Mutating a nanobody against a Brevibacterium PqqD family protein

A glutamine projects from a helix of our target, a PqqD family protein from Brevibacterium, with acidic residues and small alanines around it. Our binder is a nanobody modelled against that surface. Every structure and binding change here is computed, not measured.

Target sequence: MSPHEPVKLVRADDGSGVVLSPSTGKYFQLNATAAEVLEMTLDGMTFDGVANRLAEKFPEADKAAIRQDAEAIIGDFRSRGWVTA

Starting nanobody: QVQLQESGGGLVQAGGSLRLSCAVSGSIPPNTPVGWYRQAPGKQREFVASILNTGSAYYRDSVKGRFTISRDNAKNTVYLQMNSLKPEDTAVYYCNARVVYVYGSPLGYSYWGQGTQVTVSS

Numbering is sequential along each chain. The glutamine is target Q68, initially surrounded by binder P33 in CDR1 and S50, I51, L52 and Y58 in CDR2. Mutations are always in the binder, and each candidate is built from and compared with the reference, our best design so far.

Does P33G affect how the nanobody binds? Prediction: it seems to, and binding improves. Proline rests against target Q68 and A72, whereas glycine only grazes Q68, and binder N31 and V100 now meet A72. Removing the ring may let these loops settle closer. This becomes the reference.

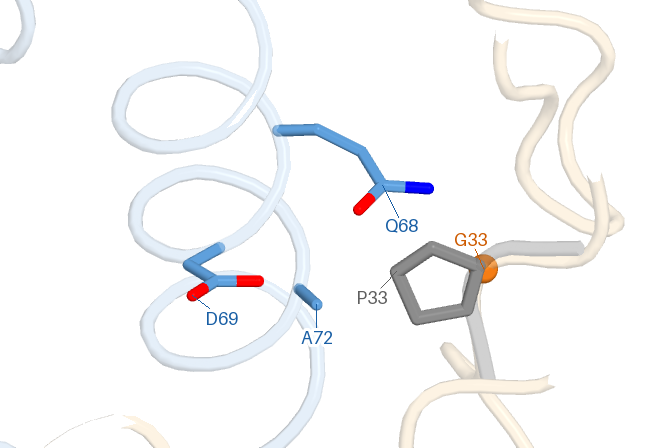
P33G beside target Q68, D69 and A72, with the old side chain gray, the new orange and target residues blue. Dashes in these pictures mark polar contacts in a single prediction; the text counts only contacts that most of the models share.

Does S105W strengthen or weaken the complex? Prediction: it does neither. This CDR3 position has no lasting target contact as serine or tryptophan, so the large ring apparently finds nothing to cover. The reference stands.

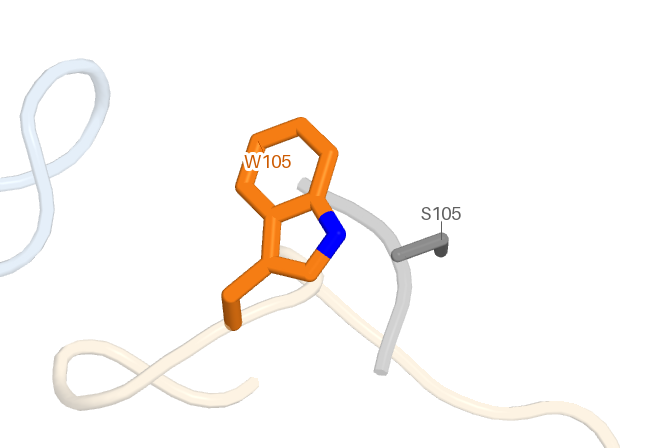
S105W, with the old binder laid onto the new pose and no target residue close enough to draw.

Is S50T/L52R a poorer binder than the reference? Prediction: yes, far poorer. Binder S50 hydrogen-bonds to target Q68, and L52 lies across Q68, E71 and A72. The candidate cannot be placed reliably. Arginine might seem suited to an acidic helix, but its length, or threonine's extra methyl, may crowd this spot.

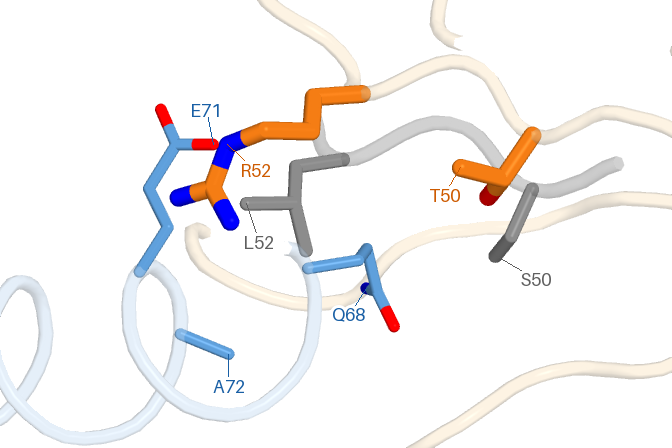
S50T/L52R beside target Q68, E71 and A72.

Would dropping L52K/P106A mean missing a better binder? Prediction: no, binding declines sharply, and no convincing complex emerges. Binder P106 has no regular contact to lose, so suspicion falls on exchanging leucine's fit against the helix for a flexible, charged lysine, though neither mutation is tested alone.

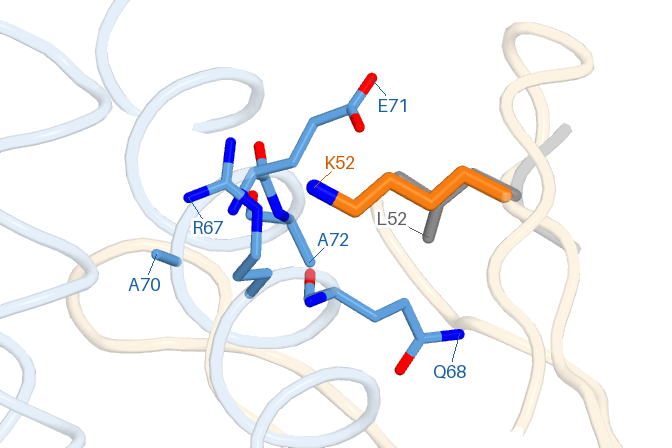
L52K laid onto the earlier pose, near target Q68, E71 and A72.

Would we anticipate V100I/S105P binding less well? Prediction: no, we would anticipate better binding. Valine touches target D69, A72 and I73; isoleucine keeps the first two, and binder position 105 still has no steady partner. The contacts do not explain the gain, though added hydrophobic bulk or a stiffer CDR3 might. Both mutations enter the reference.

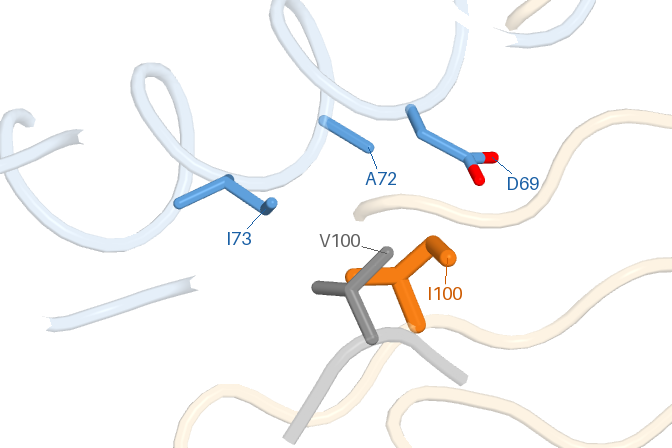
V100I beside target D69, A72 and I73.

Does I28L affect binding? Prediction: it doesn't appear to. Neither isoleucine nor leucine engages the target consistently from this part of CDR1, and we keep I28.

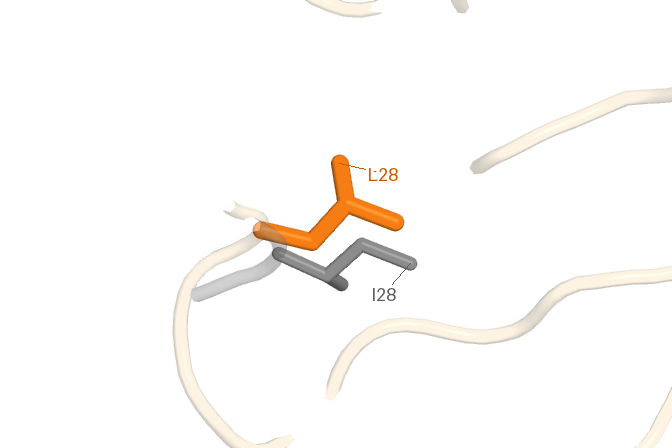
I28L, with no target residue near enough to show.

Does R98D/G104S/L107F strengthen or weaken the complex? Prediction: it weakens it greatly, leaving the pose uncertain. In the reference's CDR3, R98 forms a salt bridge with target D69, the G104 backbone hydrogen-bonds to target N31, and L107 brushes target T33 and D69. Setting aspartate against aspartate is a plausible cause, but the other mutations may contribute.

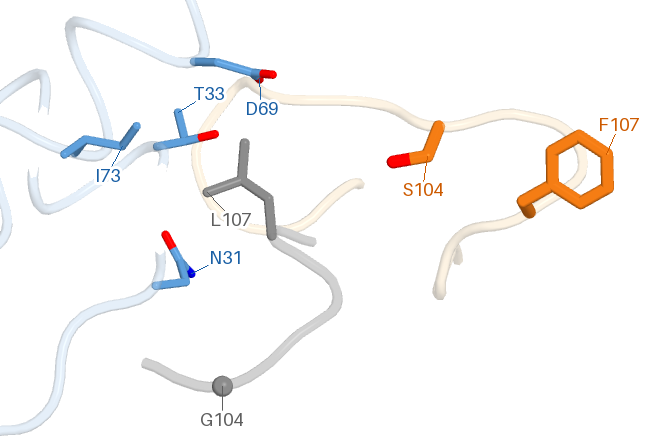
G104S/L107F laid onto the earlier pose, near target N31, T33, D69 and I73.

Is Y103I/L107P a poorer binder? Prediction: no, an equivalent one. The CDR3 tyrosine skims target Q29, L30 and N31, whereas isoleucine sits against target F28. Proline lightly meets target N31 and T33, and binder V102 loses its packing with target L30. Gain and loss may cancel, and neither mutation is kept.

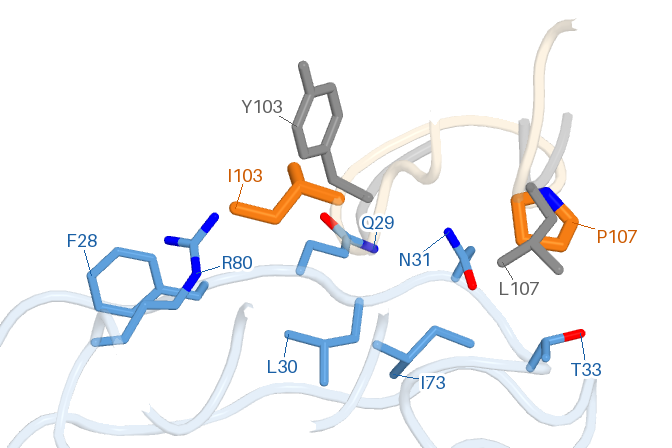
Y103I/L107P near target F28, Q29, L30, N31 and T33.

Would we miss a better binder by discarding N31F/S56R/Y58W? Prediction: no, binding falls steeply. In the reference, binder N31 leans on target A72, while S56 and Y58 hydrogen-bond to target E71. The candidate has no dependable pose. Every replacement is larger, and both hydroxyls are gone, so crowding or lost hydrogen bonds could be responsible.

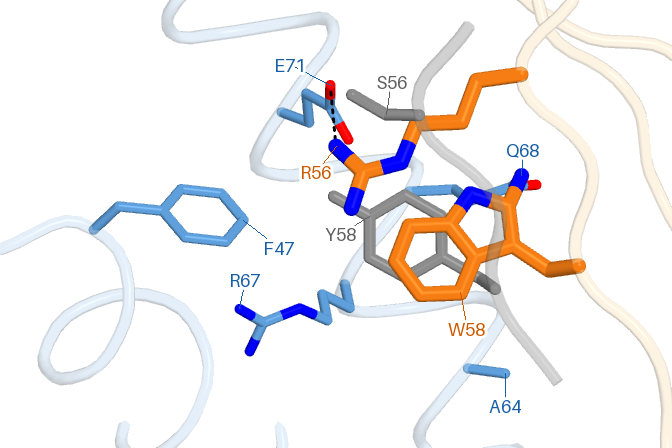
S56R/Y58W near target A64, R67, Q68 and E71.

Should we expect G33P/I100V/L107S to bind less well? Prediction: yes, much weaker binding is expected. Proline regains target Q68 and A72, and binder S50 and I51 recover contacts with Q68. However, positions 100 and 107 disengage, binder N31 leaves A72, and hydrogen bonds vanish from T54 to target E71 and from V102 to target N31. A closer hold on Q68 apparently cannot pay for those losses.

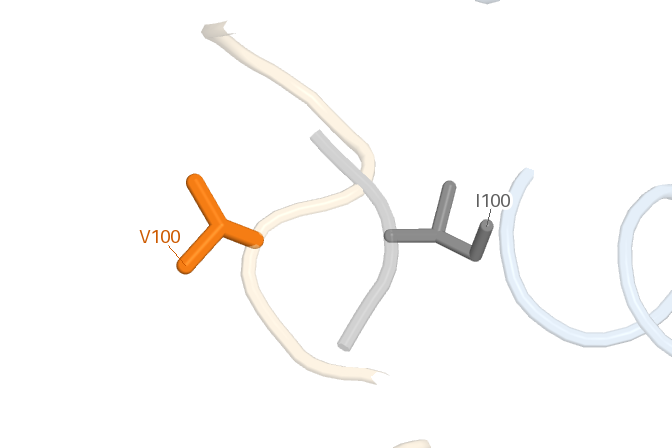
I100V, with the old binder laid onto the new pose and no target residue within drawing range.

Does I51N/Y59L change binding? Prediction: apparently not. Before and after, these CDR2 positions only graze target Q68 and A64, respectively. Binder L52 gains contact with target A72, and L107 with target I73, without evident benefit. The reference is unchanged.

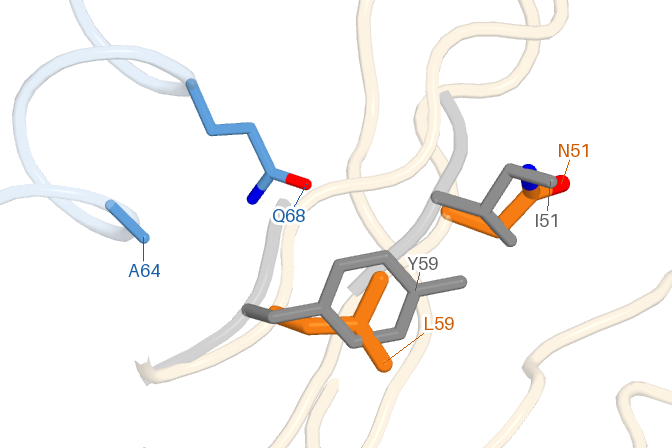
I51N/Y59L beside target A64 and Q68.

Does L107N strengthen or weaken the complex? Prediction: it weakens it. Leucine's light contact with target T33 and D69 disappears, as does the hydrogen bond from binder G104's backbone to target N31. A nonpolar residue here may help seat CDR3, so leucine stays.

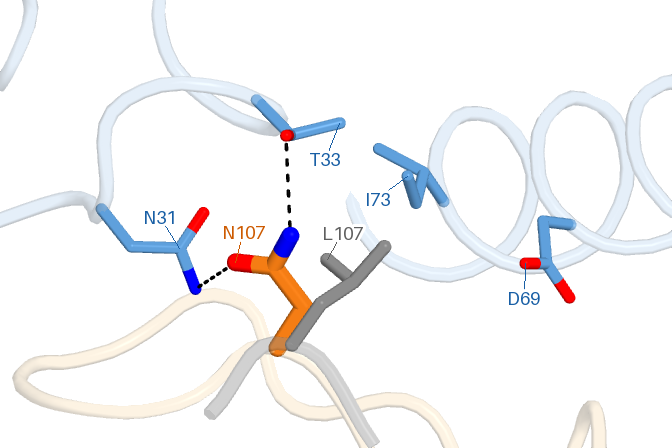
L107N near target N31, T33, D69 and I73.

Is Y58P a poorer binder than the reference? Prediction: yes, by a wide margin, with no reliable pose. Tyrosine lies along target A64, R67, Q68 and E71 and hydrogen-bonds to E71. Proline offers neither the broad ring nor the hydroxyl, and may also distort the backbone.

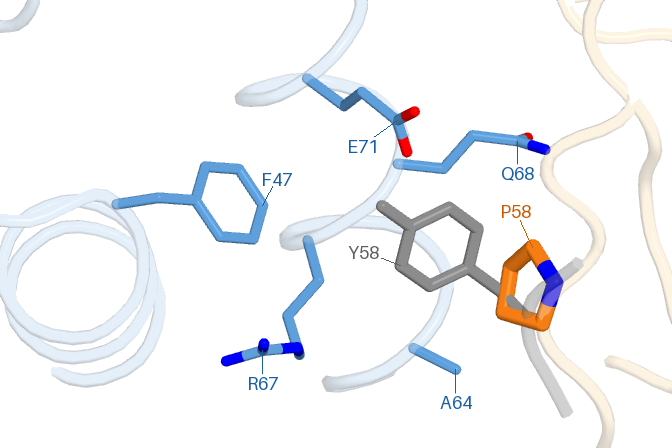
Y58P beside target A64, R67, Q68 and E71.

Would leaving out I51P cost us a better binder? Prediction: no, binding drops severely, and the complex is poorly defined. Isoleucine scarcely reaches target Q68, and asparagine is tolerated here in I51N/Y59L. The likely trouble is proline itself, which restricts the backbone and removes an amide hydrogen between binder S50 and L52.

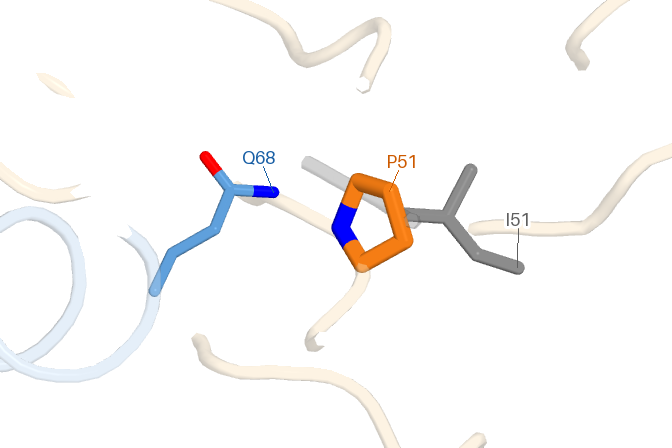
I51P laid onto the earlier pose, beside target Q68.

Would we anticipate weaker binding from L52K/R98H/Y101L? Prediction: yes, far weaker, with no trustworthy placement. In the reference, L52 covers target Q68 and E71, R98 pairs with target D69, and the Y101 backbone hydrogen-bonds to target N31. Lysine may fit poorly, and the shorter, mostly neutral histidine probably forfeits the salt bridge, but we cannot separate the three effects.

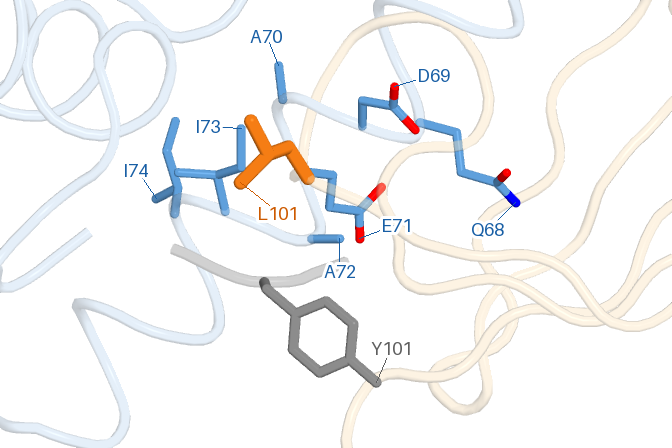
Y101L laid onto the earlier pose, near target Q68 through I74.

Does Y101N/Y103L/L107P affect binding? Prediction: it seems to, and binding improves. Asparagine preserves the backbone hydrogen bond to target N31, leucine exchanges tyrosine's glancing contacts for packing against target F28, and proline brushes target N31 and T33. Binder V102 loses target L30, but G104 gains a backbone-to-backbone hydrogen bond with target Q29. That bond, not gained in the similar Y103I/L107P, may explain the difference, although no single mutation can claim it. All three are kept.

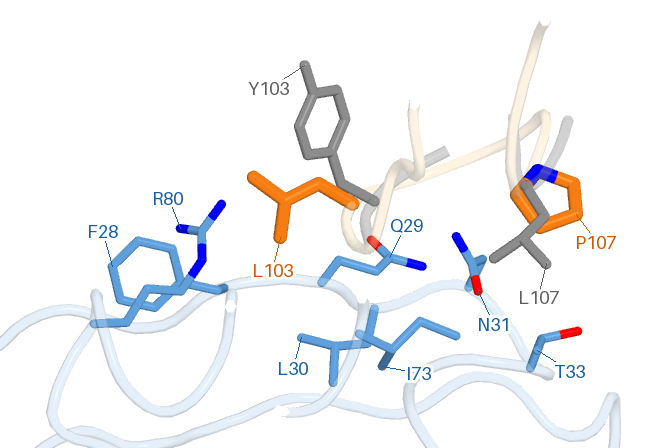
Y103L/L107P near target F28, Q29, L30, N31 and T33.

The best design overall is therefore P33G/V100I/Y101N/Y103L/S105P/L107P, predicted to bind far better than the start, with a confidently modelled interface.

Final nanobody: QVQLQESGGGLVQAGGSLRLSCAVSGSIPPNTGVGWYRQAPGKQREFVASILNTGSAYYRDSVKGRFTISRDNAKNTVYLQMNSLKPEDTAVYYCNARVINVLGPPPGYSYWGQGTQVTVSS

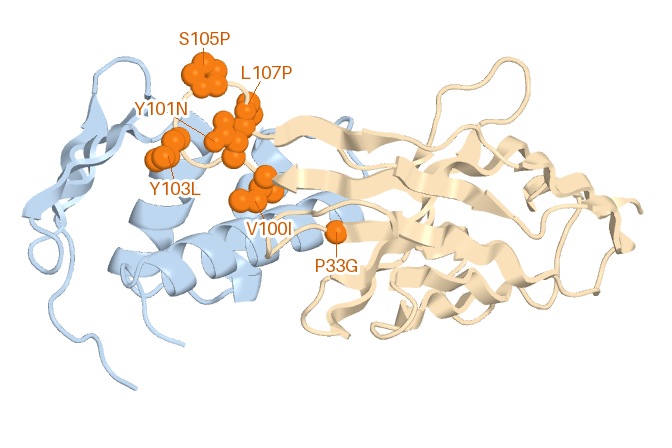
The final complex, with the target pale blue, the binder pale orange and side chains that differ from the start as orange spheres.

What, then, does this target want? Along its helix, the predictions favor a binder with leucine at 52 and tyrosine at 58 lying over target Q68, and a serine at 50 hydrogen-bonding to it. The favored design answers target E71 with the hydroxyls of T54, S56 and Y58, and target D62 and D69 with the positive charges of R60 and R98. Binder F47 covers target D62, A64 and A65, and glycine is preferred to proline at binder position 33.

In CDR3, the predictions favor aliphatic side chains together with backbone hydrogen bonds. Binder I100 lies against the helix, V102 against target A34, D76 and F77, and L103 against target F28, while the loop's backbone bonds to target Q29 and N31. Leucine or proline is accommodated at binder position 107.

The predictions argue against proline at binder positions 51 and 58 and asparagine at 107. Less certainly, because those mutations come in groups, they also disfavor a long positive side chain at 52, the loss of arginine at 98, and bulky replacements for the hydroxyl-bearing residues facing target E71.